# Designing a minibinder against S-adenosylmethionine decarboxylase

The surface at issue on bacterial S-adenosylmethionine decarboxylase proenzyme was mostly helical, bordered by loops and a stretch of strand. It mixed acidic and other polar side chains with hydrophobic ones.

Target sequence: MNALGRHILAEIYGCDSNILDNLELIEDIMVQSAIVTGAEIREVAFHKFNPQGVSGVVVISESHITIHTWPELGYAAVDVFTCGDDVNPWDACNYIAKMLRAQNMTATEVKRGVFEKPVKVVNY

Starting binder, 65 residues: NLKEEFKEYLSPYLKQLKKYMKPKYLRNFYEYMFDKFLEKKKENGDDVDDDDLDEILEETIYELQ

Predicted complex (target, then binder):
Amino acid sequence: MNALGRHILAEIYGCDSNILDNLELIEDIMVQSAIVTGAEIREVAFHKFNPQGVSGVVVISESHITIHTWPELGYAAVDVFTCGDDVNPWDACNYIAKMLRAQNMTATEVKRGVFEKPVKVVNY
Amino acid sequence: NLKEEFKEYLSPYLKQLKKYMKPKYLRNFYEYMFDKFLEKKKENGDDVDDDDLDEILEETIYELQ
């Protein structure tokens, strides 16, 4: 069955806590991961939490790459969603894990936009 | 030469590099891209000296900042 998109849900462990708490560096790593995959960036939004942690998103032409960090745990949750392109979401995940100096990553690829029944298209 | 070949390999990425990237954190990105470039050259049977690699990365980072 065809799918509209590929969605990687990554658990990234044993990261460098100083990197995970650095807003500017996290933003640069996430932007770099999008560029590595050949994706075109549309928007970037990142936020630093008190007392620690970063959340952010890079919006690319047909989807997104997101991150949430827990510096106190050395852990980051990353998701990479790509649609119908030559863009490989695993390239972004692997780049991010390397730049966070992760010791371990577990990840699941989920197919998105899988239909069990015909979808009715309505002209407007 | 190898430096010019690597710069040409990078050229599709230059638009977004200039728009979104700050030079401060770019060394690891260039090293990653150079490793991918070397993998392509090894598929074609070419070998590269480690000293050449270091020199090329330093000059490329300087020139692209």
């Amino acid at each position: 069955m065809n799918a509209l998109g590929r969605h990687i849900l990554a658990e990234i462990y044993g990261c460098d806590s100083n990197i995970l708490d650095n807003l500017e560096l996290i933003e640069d790593i996430m932007v770099q991961s999008a560029i590595v995959t050949g994706a075109e960036i549309r928007e970037v939004a990142f936020h630093k939490f008190n007392p620690q942690g970063v959340s952010g998103v890079v919006v690319i032409s047909e989807s997104h790459i997101t991150i949430h960090t827990w510096p106190e745990l050395g852990y980051a949750a990353v998701d990479v969603f790509t649609c119908g392109d030559d863009v490989n979401p695993w390239d972004a995940c692997n780049y991010i894990a390397k730049m966070l100096r992760a010791q371990n990553m577990t990840a699941t690829e989920v197919k998105r936009g899988v239909f069990e029944k015909p979808v009715k298209v309505v002209n407007y | 030469n190898l430096k010019e070949e690597f710069k040409e390999y990078l050229s599709p990425y230059l638009k977004q590099l200039k728009k979104y990237m700050k030079p401060k954190y770019l060394r690891n990105f260039y090293e990653y891209m150079f490793d991918k470039f070397l993998e392509k050259k090894k598929e074609n049977g070419d070998d590269v000296d480690d000293d050449d690699l270091d020199e090329i990365l330093e000059e490329t980072i300087y020139e692209l900042q």

All structures and binding effects described here, however plausible, were computed rather than measured. Each step altered the incumbent, the best design so far, which stayed in place unless a variant beat it. Residues belong to the binder unless marked as the target's.

## Step 1: L17M and Y32L

L17 lay in helix 1 and Y32 in helix 2 of a starting design that could not be placed reliably on the target. The variant was predicted to bind less favorably than the incumbent. It also lacked a dependable placement, so no contacts explained the loss.

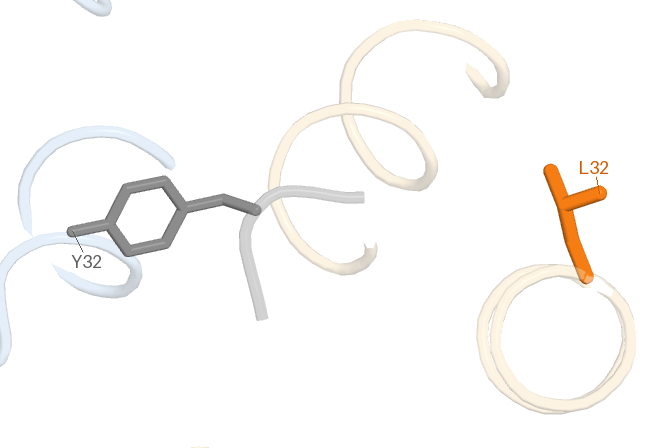
Y32L, with the old binder laid onto the new pose, the old side chain gray and the new orange; target residues, otherwise blue, were too distant to draw. Here and below, any dashes link polar atoms that lie close in one sampled model; a bond that most other predictions lack is treated as absent in the text.

## Step 2: N28I

N28, in helix 2, had no assignable partners. Replacing its amide with a branched hydrocarbon was predicted to destabilize the complex. The binder's position remained uncertain, as did the cause.

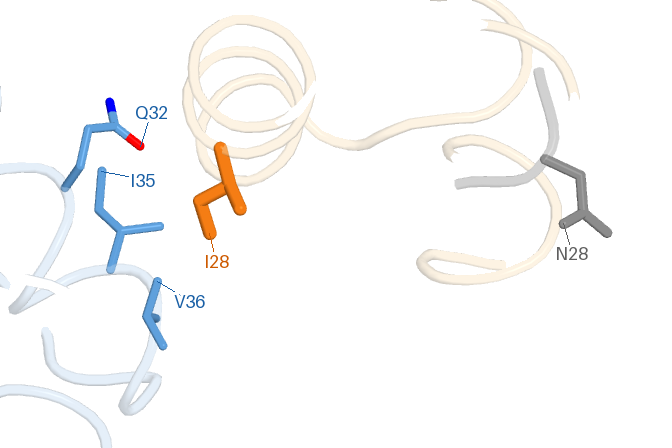
N28I near target Q32, I35 and V36, with the old binder laid onto the new pose.

## Step 3: M21G and D54K

Neither M21, in the loop after helix 1, nor D54, in helix 3, had known contacts. The pair was predicted to be strongly affinity-enhancing and entered the incumbent. The binder now settled into a defined position, with G21 grazing target D28 and K54 making no lasting contact. Removing methionine's bulk may have let the loop approach, although neither change was tested alone here.

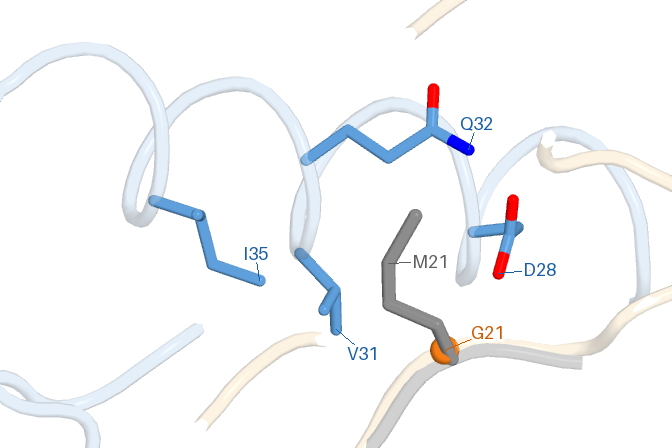
M21G beside target D28, V31, Q32 and I35.

## Step 4: L26V and N28I

In helix 2, L26 brushed target Q32 and N28 rested against target M99. The changes were predicted to make a better binder, and both were kept. V26 only skimmed target D28 and Q32, while I28 packed against target Q32 and M99; F29 lost touch with target Y95. Isoleucine, unhelpful in step 2, perhaps now had a surface to cover, but V26 may also have contributed.

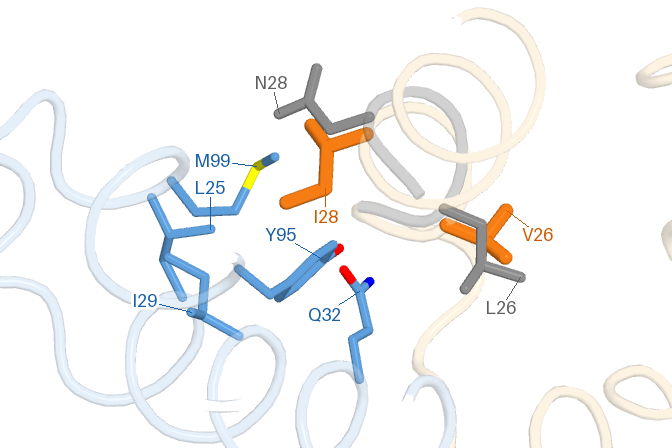
N28I and L26V with target L25, I29, Q32, Y95 and M99.

## Step 5: Y25F

Loop residue Y25 lay against target E24, L25 and D28, its backbone hydrogen-bonded to target Q32. There was reason to expect much weaker binding without its hydroxyl. F25 retained only target L25, and I28 slipped off target Q32. A polar tip probably suited this acidic patch better than a bare ring.

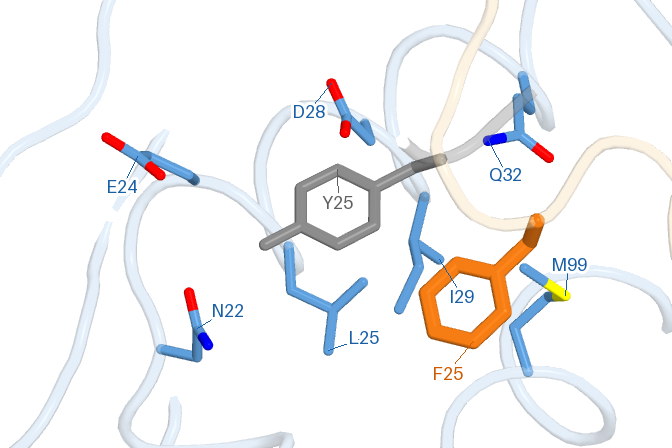
Y25F among target E24, L25, D28 and Q32.

## Step 6: Y25S

Serine offered a hydroxyl without the ring that covered target E24, L25 and D28. The modelled variant bound far less favorably. S25 hydrogen-bonded to target D28 and Q32, and F29 regained target Y95. However, S25 did not reach target E24 or L25, and K22 lost its packing on target E24 and its backbone bond to target D28. New hydrogen bonds apparently could not replace the ring's coverage.

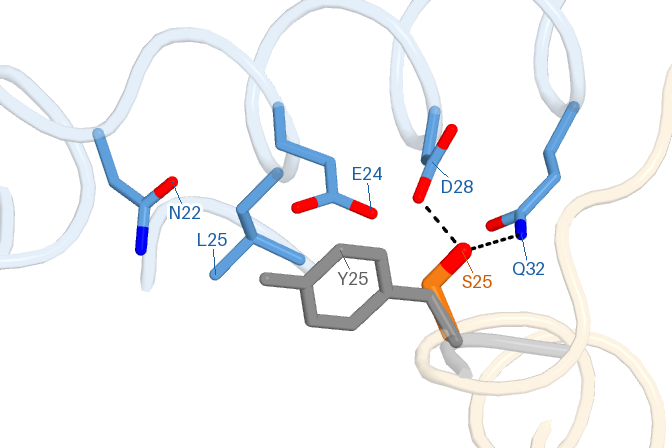
Y25S with target N22, E24, L25, D28 and Q32.

## Step 7: G21S

G21 made only glancing contact with target D28 and V31. Serine was predicted to stabilize the complex greatly and was carried forward. It hydrogen-bonded to target D28 and Q32. Y25 gained a hydrogen bond to target E24 and F29 recovered target Y95, though K22 stopped packing against target D28. Serine seemed small enough to fit yet able to anchor the loop.

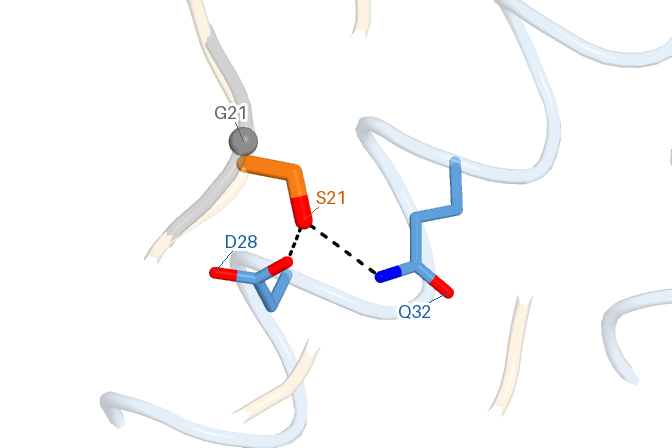
G21S beside target D28 and Q32.

## Step 8: L17P and S21F

L17 leaned on target I35, while S21 bonded to target D28 and Q32. The prediction classed this pair as strongly affinity-reducing. No reliable placement survived. Proline could have disrupted helix 1, and phenylalanine could have crowded the loop.

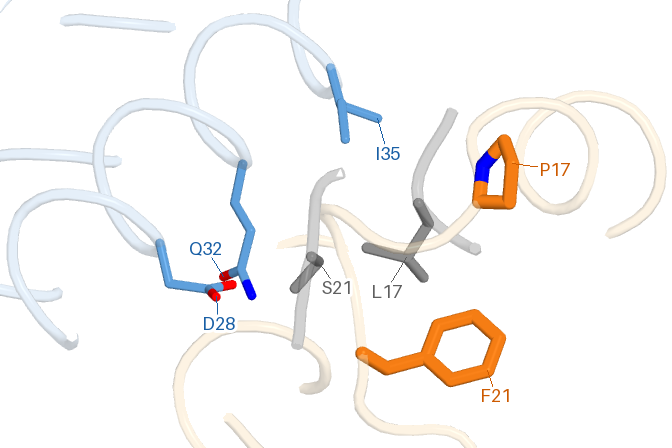
S21F and L17P, overlaid on the earlier design's pose, with target D28, Q32 and I35.

## Step 9: S21M

This change restored the original methionine where serine bonded to target D28 and Q32. It was predicted to leave a far poorer binder. The complex lost its defined arrangement, supporting the inference that position 21 needed a small residue.

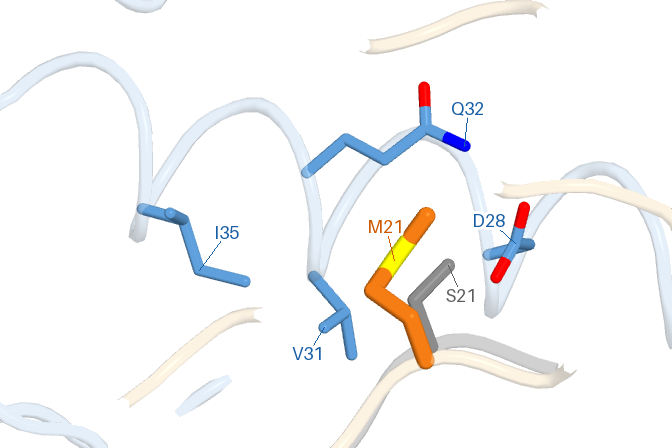
S21M near target D28, V31, Q32 and I35.

## Step 10: K22T and Y25S

In the loop, K22 touched target E24 and bonded through its backbone to target D28, while Y25 engaged target E24, L25, D28 and Q32. Binding was expected to be much weaker. Both new side chains hydrogen-bonded to target D28, but S21 lost that partner and K24 lost its salt bridge to target E24. The added hydroxyls may have competed with an existing network.

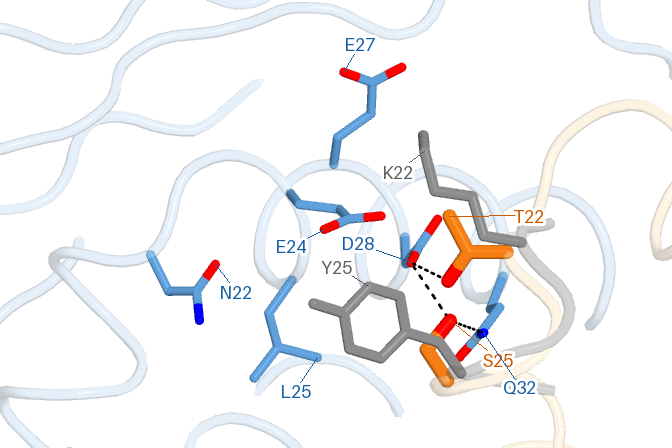
Y25S and K22T with target E24, L25, D28 and Q32.

## Step 11: K22D and I28N

K22 contacted target E24 and D28, and I28 lay on target Q32 and M99. The computed outcome was a severely destabilized complex. The binder could no longer be placed with confidence. Aspartate plausibly repelled the acidic patch, while asparagine offered less hydrophobic surface.

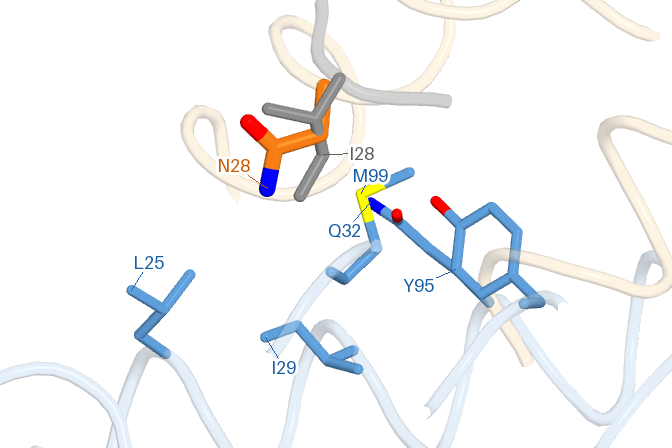
I28N, overlaid on the earlier design's pose, near target I29, Q32 and M99.

## Step 12: Q16Y and Y32W

Q16, in helix 1, touched target I35 and hydrogen-bonded to the backbone of target A39 and I41. Y32 covered target Y95, K98 and M99. The pair was predicted to reduce affinity sharply. W32 added target N94, but Y16 lacked the backbone bonds and L17 left target I35. Losing the glutamine amide was a likely cost, though it was not isolated.

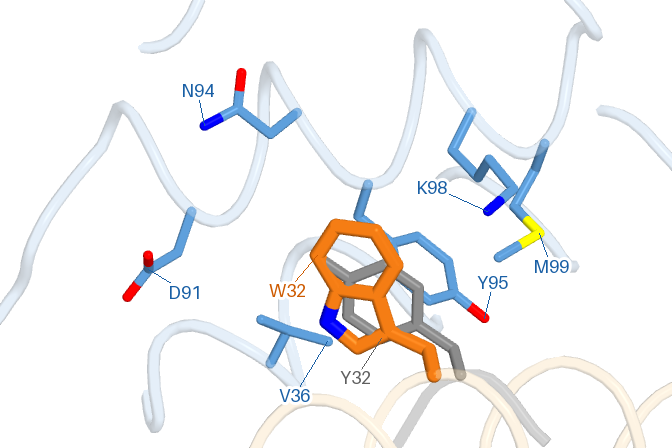
Y32W beside target N94, Y95, K98 and M99.

## Step 13: K24Y and Y25M

Both loop residues held target E24, K24 by a salt bridge and Y25 by a hydrogen bond and packing. The variant was predicted to be a much poorer binder. It found no dependable position, perhaps because both holds on that glutamate were disturbed together.

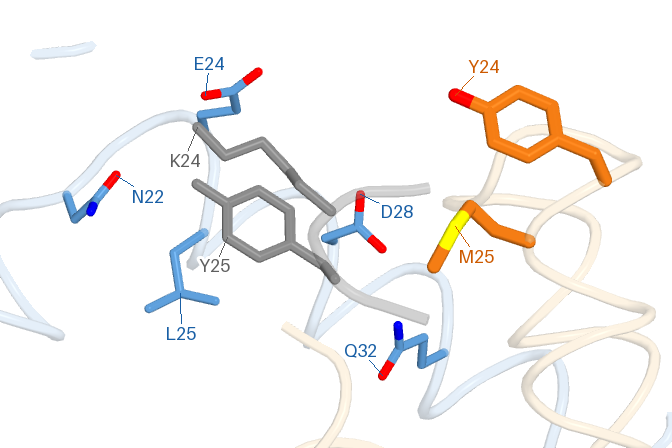
Y25M and K24Y, overlaid on the earlier design's pose, with target E24, L25 and D28.

## Step 14: Y20V

Y20, at the end of helix 1, packed against target V31 and I41 and hydrogen-bonded to the latter's backbone. There was reason to expect weaker binding with valine. V20 kept only target V31, presumably because it had neither tyrosine's reach nor its hydroxyl.

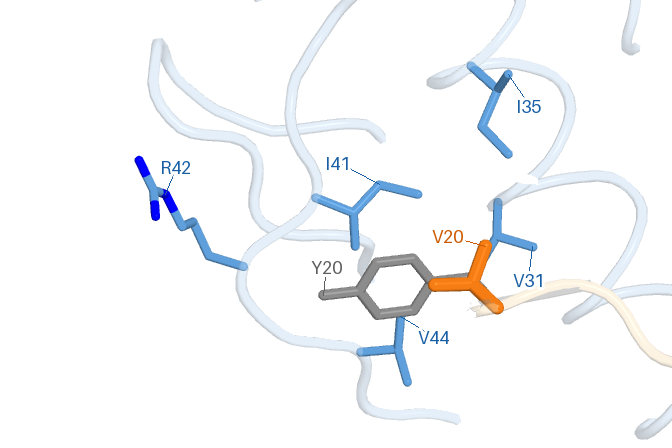
Y20V with target V31, I35, I41, R42 and V44.

## Step 15: L17I and Y25M

L17 touched target I35, and Y25 spanned target E24, L25 and D28. The variant was computed to bind far less favorably than the incumbent. I17 added target Q32, but M25 lost target E24. Helix 2 also gave up contacts, with I28 leaving target Q32, F29 target Y95, and Y32 target M99. The disturbance thus appeared to spread beyond the changed sites.

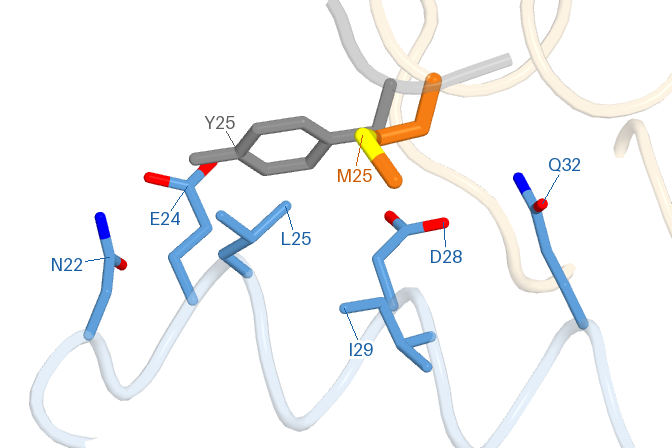
Y25M among target E24, L25, D28 and Q32.

## Step 16: Y25M and I28A

Y25 bonded to target E24, while I28 met target Q32 and M99. These changes were predicted to destabilize the complex greatly. M25 preserved tyrosine's packing partners but not that hydrogen bond, and A28 reached only target M99. A new contact between Y32 and target V36 apparently did not compensate.

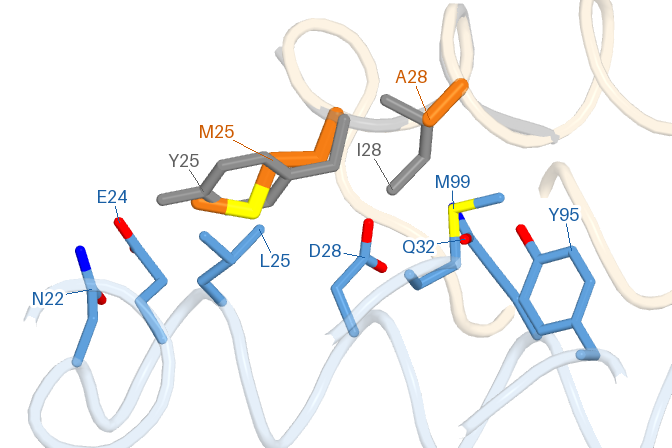
Y25M and I28A with target E24, L25, D28, Q32 and M99.

## Step 17: S21Q and F29Y

S21 bonded to target D28 and Q32, and F29, in helix 2, nestled among target Q32, I35, V36 and Y95. The pair was computed to be strongly affinity-reducing. No trustworthy arrangement emerged. Glutamine may have been too long for position 21, or the added hydroxyl unwelcome in a largely hydrophobic site.

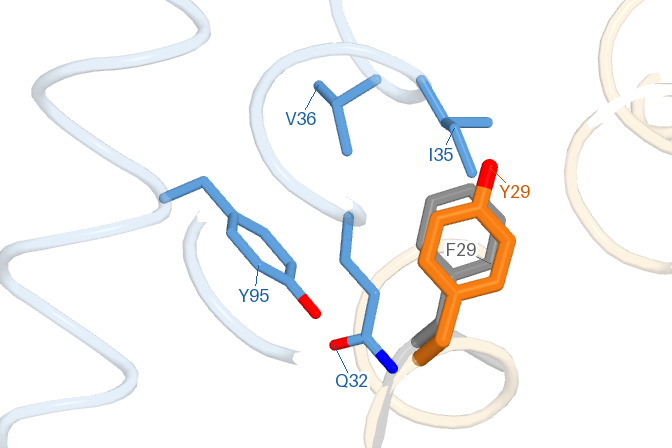
F29Y beside target Q32, I35, V36 and Y95.

## The final design and its lessons

The best design came from step 7 and was predicted to bind far better than the start. It carried M21S (by way of glycine), L26V, N28I and D54K.

Final sequence: NLKEEFKEYLSPYLKQLKKYSKPKYVRIFYEYMFDKFLEKKKENGDDVDDDDLKEILEETIYELQ

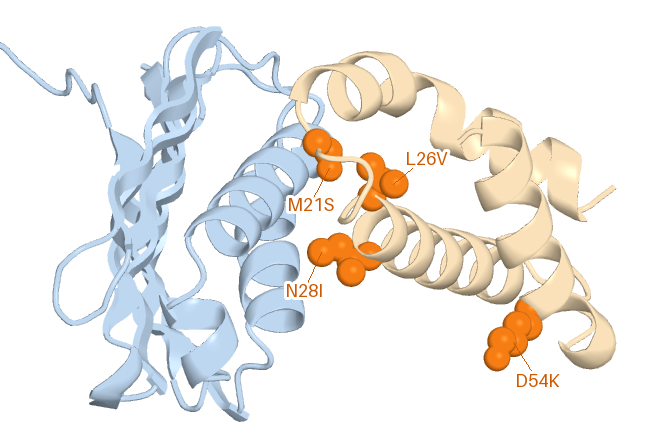
The whole final complex, with the target pale blue, the binder pale orange and side chains that differed from the start as orange spheres.

The predictions favored two helices presenting hydrophobic and aromatic side chains. Y13, L17 and F29 gathered around target I35, while I28 and Y32 covered target M99. Q16 and Y20 supplied polar tips long enough to reach the target backbone around I41. Of these positions, only 20 was varied alone from a well-defined complex, so the other preferences were less certain.

The clearest predicted preferences lay in the connecting loop: a small hydrogen-bonding serine at 21 for target D28 and Q32, and tyrosine, with both ring and hydroxyl, at 25. Lysines at 22 and 24 appeared to complement the acidic patch around target E24. The models argued against bulk at 21, replacing Y25 or shortening Y20 and, more tentatively, against negative charge in the loop or proline in helix 1.